# Shaping a nanobody against a DUF1257 protein

The target was a DUF1257 domain-containing protein from Planctomycetia, possibly a single domain of it. Its site combined strand residues with loops, offering aromatic, charged and polar groups.

Target sequence: MSHTTTVACEFNDEQAIVDACKRLGLPAPTKGVHKLFDENTATGLGVKLEGWVFPVVIDTAKGEAYYDNYGGSWGKPVHFDRFKQAYAVERAKRQARKQGLRVREKVQQDGSIQLICQ

Starting nanobody: QVQLQESGGGLVQAGGSLRLSCAASGQTDSIRFMGWFRQAPGKEREFVALIIMGSGSTYYADSVQGRFTISRDNAETTVYLQMNSLKPEDTAVYYCAAALKDSKKRGEDAFYWGQGTQVTVSS

Numbering is sequential along each chain, not an antibody scheme. Every structure and binding outcome here was computed, with no measurement behind it.

Initially, binder Phe33, Phe47, Leu50, Ile52 and Tyr59 covered a hydrophobic patch of target Phe37, Val53, Phe54 and Trp74, while CDR3 lay along target Tyr70. Each design was made from the parent sequence, meaning the best so far. Replacements always refer to the binder.

## Design 1

Predicted binding verdict for Gly107 to Asn with Phe111 to Thr: worsened. In CDR3, Gly107 had formed a backbone hydrogen bond with target Tyr70, and Phe111 had rested against the same residue. Both contacts disappeared and the pose shifted. Thr111 hydrogen-bonded to target Trp74, apparently too little compensation.

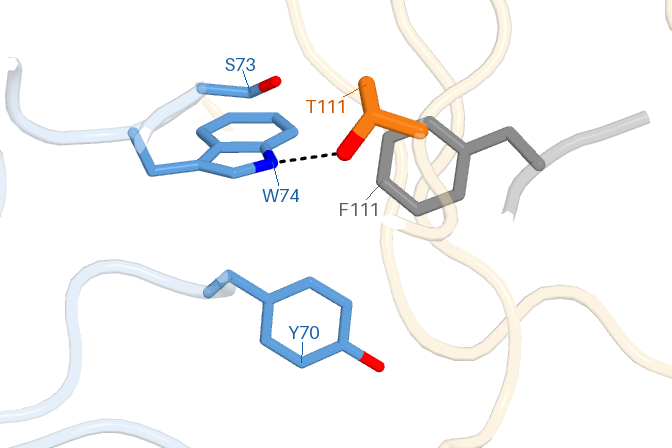
Phe111 to Thr near target Tyr70, Ser73 and Trp74, with the old side chain gray, the new one orange and target residues blue. Throughout, dashed lines are the polar contacts of just the one model drawn; only those that persist from model to model count as bonds in the text.

## Design 2

Leu50 to Gln with Arg106 to Lys was predicted to be strongly affinity-reducing. No reliable pose emerged. Leu50 in CDR2 had touched target Phe37 and Trp74, greasy surroundings for a polar amide. Lysine kept the charge of Arg106 but lacked the flat guanidinium group suited to target His3 and Tyr70. Either change could have been responsible.

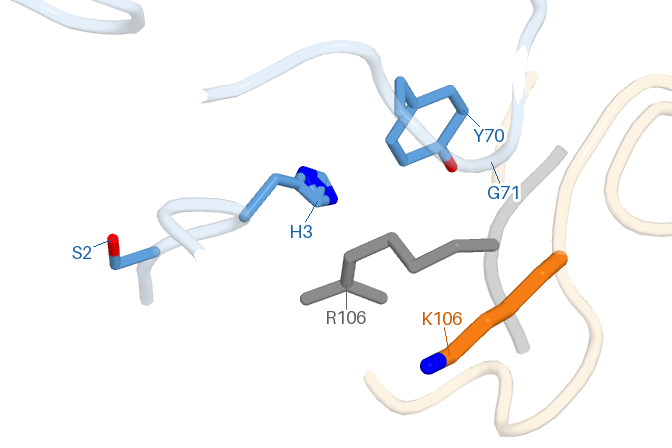
Arg106 to Lys near target His3, Tyr70 and Gly71.

## Design 3

The variant carrying Phe33 to His and Gly107 to Ser was a weaker predicted binder than the parent sequence. Phe33 in CDR1 had contacted target Phe37, Tyr70 and Trp74; the smaller, more polar histidine lost Trp74. Ser107 gave up the backbone bond to target Tyr70, so the cost could have come from either position.

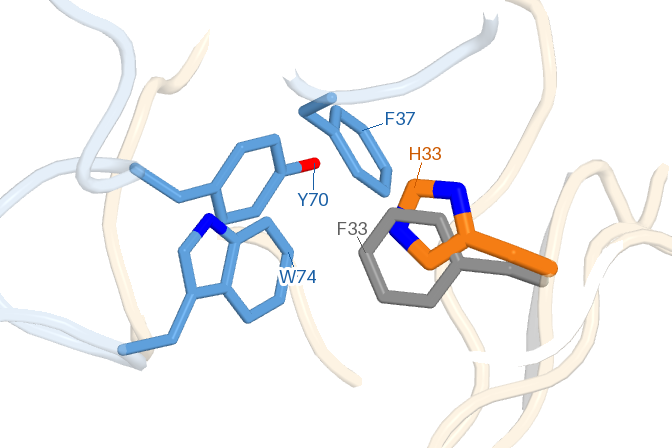
Phe33 to His among target Phe37, Tyr70 and Trp74.

## Design 4

With Arg32 to Gly, Arg106 to Gln, Gly107 to Ser and Ala110 to Ser, modelled binding worsened. Glycine at CDR1 position 32 forfeited a salt bridge to target Asp38 and a hydrogen bond to target His3. Gln106 also let go of His3, although it kept target Tyr70 and gained a backbone bond to Gly71. Neither serine made firm contact.

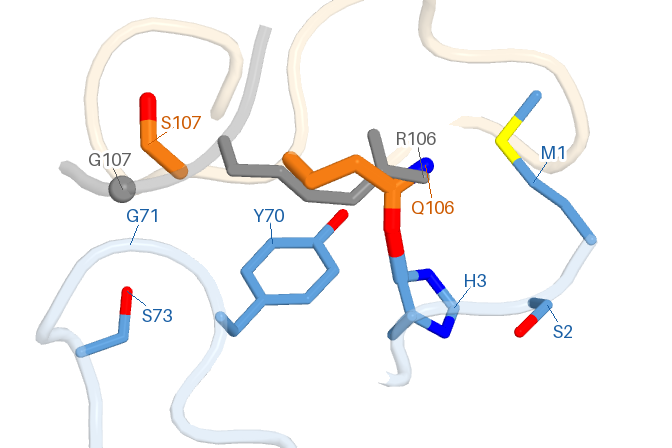
Arg106 to Gln and Gly107 to Ser near target His3, Tyr70, Gly71 and Ser73.

## Design 5

Asp29 to Phe, Arg32 to Tyr, Ile52 to Thr and Lys105 to Asp were together predicted to be affinity-neutral. Tyr32 traded the salt bridge with target Asp38 for a hydrogen bond and added packing against target Phe37, plausibly an even exchange. Thr52 kept its predecessor's contact with that ring, while positions 29 and 105 contributed little before or after.

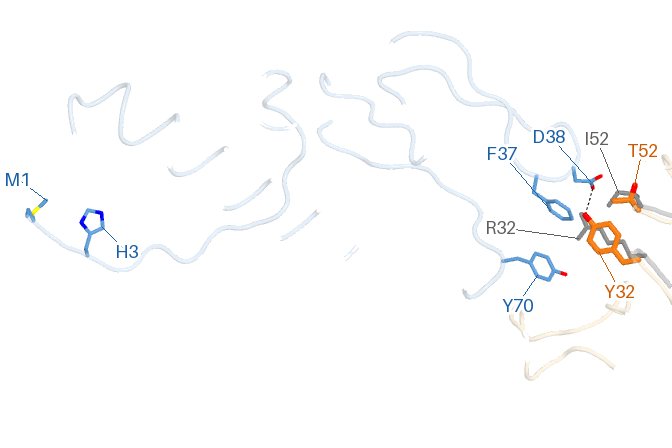
Arg32 to Tyr and Ile52 to Thr near target His3, Phe37 and Asp38.

## Design 6

Combining Arg32 to Val with Tyr59 to Arg gave a far weaker predicted binder, with no dependable placement on the target. Valine could not reproduce the polar contacts of Arg32. Tyr59 in CDR2 had lain against target Phe37 and Phe54 while hydrogen-bonding to the Asp38 backbone, a role probably ill suited to a flexible, charged chain.

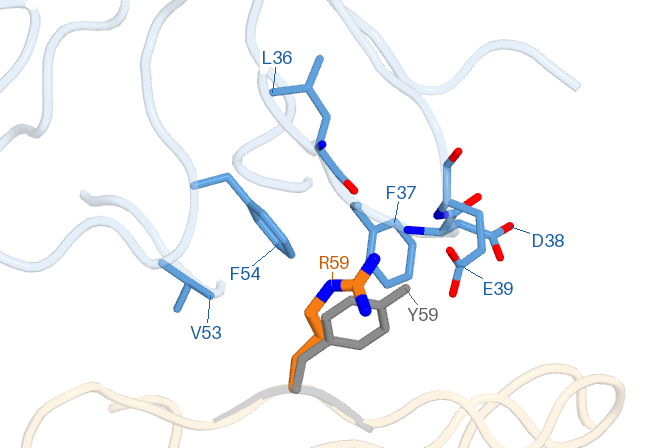
Tyr59 to Arg, laid onto the parent's pose, near target Phe37, Asp38 and Phe54.

## Design 7

For Ile52 to Phe, Ser57 to Asn, Arg106 to Ile and Phe111 to Thr, predicted binding worsened sharply. The old residues had engaged target Phe37, Glu39, His3 and Tyr70 through both CDR2 and CDR3. Without a trustworthy new pose, the damage could not be traced to any one replacement.

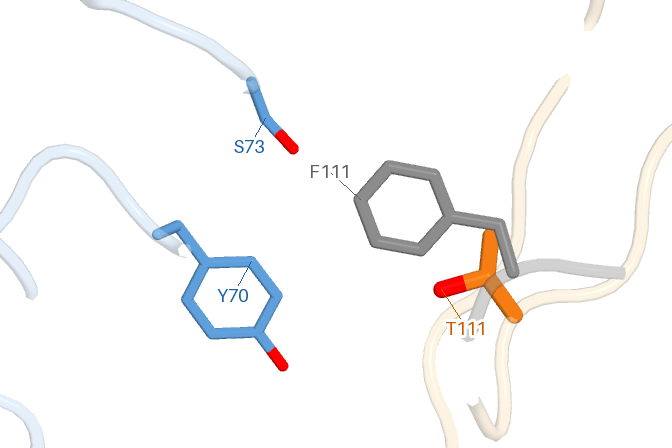
Phe111 to Thr, overlaid on the parent's pose, near target Tyr70 and Ser73.

## Design 8

Ile52 to Leu with Arg106 to Met was computed to be affinity-neutral. Leu52 kept target Phe37 and also reached Asp38. Met106 lost target His3 but still lay against Tyr70, suggesting that a long uncharged chain could do part of arginine's job.

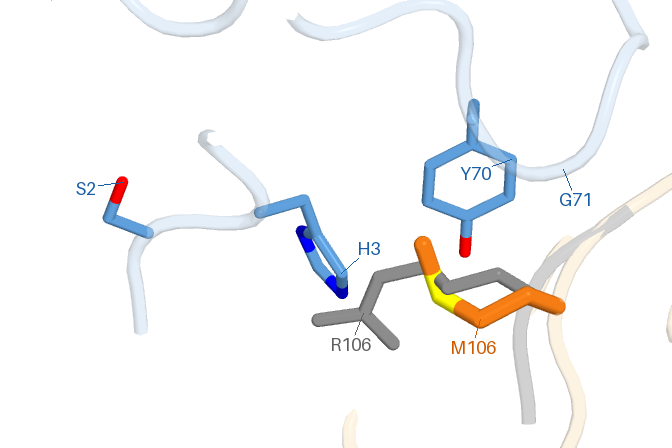
Arg106 to Met near target His3, Tyr70 and Gly71.

## Design 9

The Gly107 to Ser and Ala110 to Ser variant was a stronger predicted binder than the parent sequence. Ser107 lost the backbone bond to target Tyr70 and only grazed the surface, while position 110 still had no lasting contact. Their neighbors gained, however: Arg106 bonded backbone to backbone with target Gly71, and Glu108 formed a backbone hydrogen bond with target Ser73. The benefit therefore seemed to come from a resettled CDR3.

This became the parent sequence. It also showed that Design 4, which shared both serines, had suffered from replacing one or both arginines.

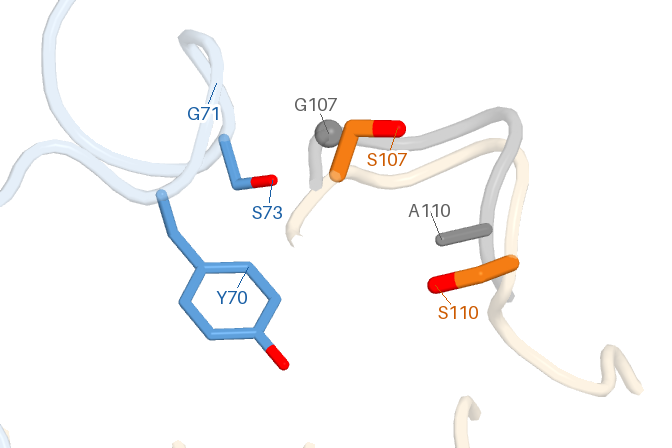
Gly107 to Ser and Ala110 to Ser near target Tyr70, Gly71 and Ser73.

## Design 10

Predicted binding verdict for Leu50 to Ile with Tyr59 to Phe: steady. Ile50 kept target Trp74 but lost Phe37, whereas Phe59 kept target Phe54 and picked up Phe37. The patch stayed covered by hydrophobic groups, and the tyrosine hydroxyl appeared dispensable in this setting.

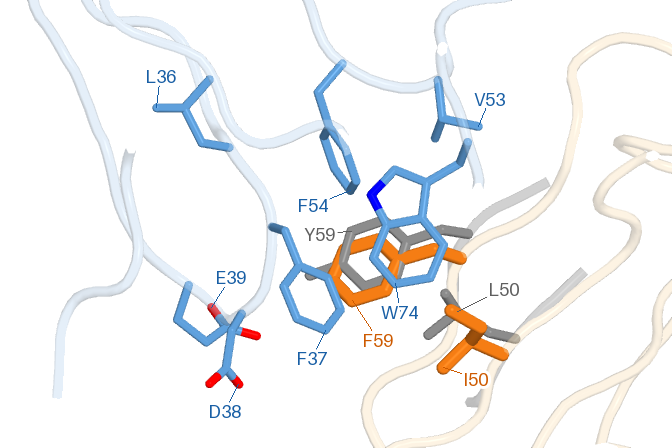
Tyr59 to Phe and Leu50 to Ile near target Phe37, Phe54 and Trp74.

## Design 11

Arg32 to Tyr, Ser57 to Ile, Arg106 to Tyr and Glu108 to Pro were jointly predicted to be affinity-enhancing. Tyr32 replaced the salt bridge with hydrogen bonds to target His3 and Asp38, plus packing on Phe37. Ile57 rested against target Glu39, which serine had only brushed.

Tyr106 surrendered the salt bridge that arginine had by then formed with target Asp68, but spread across the target's N-terminus and kept Tyr70. Pro108 fitted against target Gly71 and Ser73, perhaps stiffening CDR3. No single replacement could be credited, and all four entered the parent sequence.

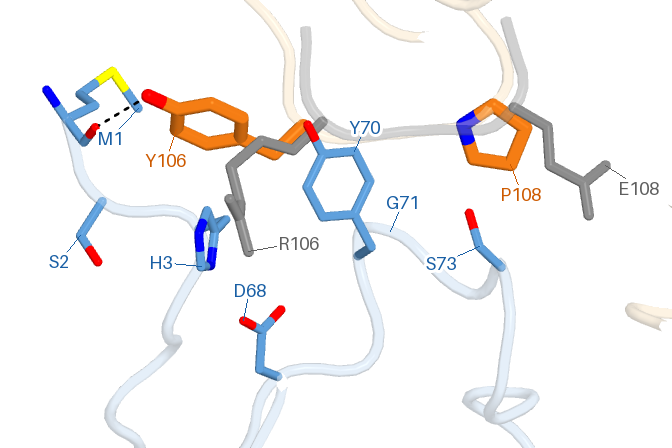
Arg106 to Tyr and Glu108 to Pro near target Met1, His3, Asp68, Tyr70, Gly71 and Ser73.

## Design 12

The variant with Met53 to Leu, Tyr106 to Arg, Ser107 to Gly and Pro108 to Glu was predicted to bind about as well as the parent sequence. Position 53 stayed out of contact. The restored CDR3 stretch lost the backbone bond to target Gly71 but regained the one to Tyr70, and Glu108 formed a salt bridge with target Lys76. These exchanges apparently balanced, and the parent was retained.

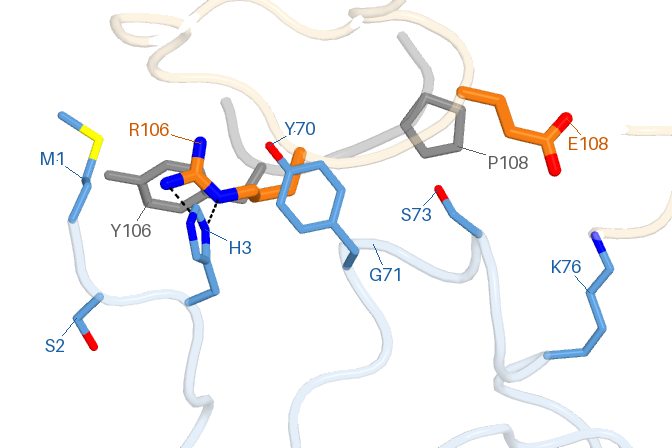
Tyr106 to Arg and Pro108 to Glu near target His3, Tyr70, Ser73 and Lys76.

## Design 13

With Tyr59 to Leu and Tyr106 to Ile, modelled binding worsened greatly. No credible pose was found. Leucine lacked the ring that had met target Phe37 and Phe54, and the hydroxyl for bonding to the nearby target backbone. Short, branched isoleucine probably could not span target His3 and Tyr70, though neither change was tested alone.

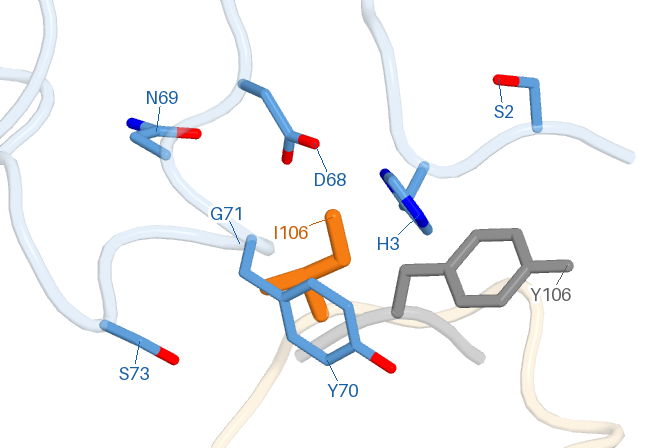
Tyr106 to Ile, placed on the parent's pose, near target His3, Asp68 and Tyr70.

## Design 14

Ile52 to Leu with Tyr106 to Arg was computed to be affinity-enhancing. Leu52 touched target Phe37 and Asp38, just as isoleucine had. Arg106 gave up target Met1 and Ser2 but hydrogen-bonded to His3, formed a salt bridge with Asp68, and kept Tyr70 and Gly71. That salt bridge had been absent in Design 12, so arginine's value plausibly depended on its loop neighbors, although Leu52 may have contributed. Both replacements joined the parent sequence.

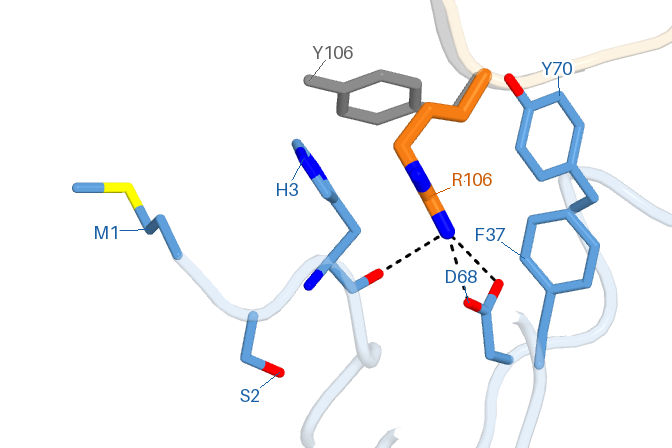
Tyr106 to Arg near target His3, Asp68 and Tyr70.

## Design 15

The Tyr32 to Ile and Pro108 to His variant was a much weaker predicted binder than the parent sequence. Ile32 lost target Phe37 and Asp38 entirely. His108 only skimmed target Tyr70 and Gly71, where proline had nestled against Gly71 and Ser73. The pose moved, and framework Arg45 lost its backbone hydrogen bond with target Lys76.

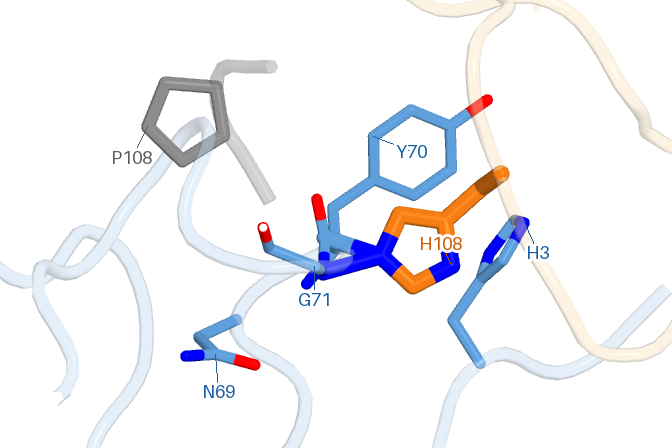
Pro108 to His near target Tyr70 and Gly71, with the old binder laid onto the new pose.

## What the target asked of a binder

Design 14 was the best overall, with a confidently modelled interface and far better predicted binding than the start. It differed by Tyr32, Leu52, Ile57, Ser107, Pro108 and Ser110.

Final nanobody: QVQLQESGGGLVQAGGSLRLSCAASGQTDSIYFMGWFRQAPGKEREFVALILMGSGITYYADSVQGRFTISRDNAETTVYLQMNSLKPEDTAVYYCAAALKDSKKRSPDSFYWGQGTQVTVSS

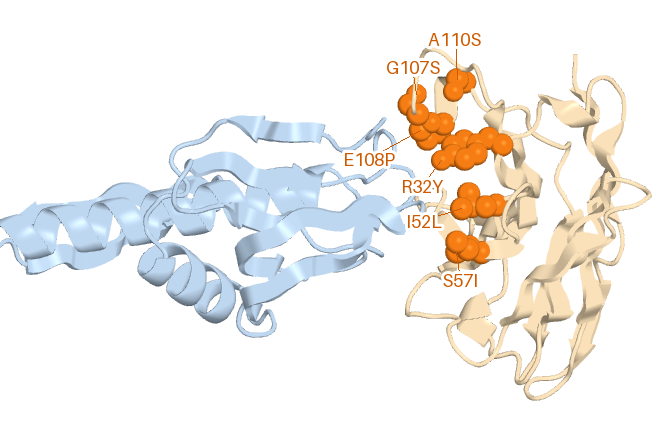
The final complex, with the target pale blue, the binder pale orange and side chains differing from the start as orange spheres.

The predictions favored hydrophobic cover for the target's aromatic patch: binder Phe33 and Phe47, leucine or isoleucine at 50, leucine at 52, and an aromatic ring at 59. Binder position 32 did best with tyrosine or arginine reaching target Asp38, and Ile57 sat against target Glu39. In CDR3, they favored Arg106 spanning target His3, Asp68 and Tyr70, supported by Ser107, Pro108, Ser110 and Phe111; tyrosine and methionine were also workable at 106.

The choices to avoid, all seen only in combinations, were small or aliphatic residues at 32, polar ones at 33, 50 or 111, non-aromatic ones at 59, isoleucine or lysine at 106, and histidine at 108.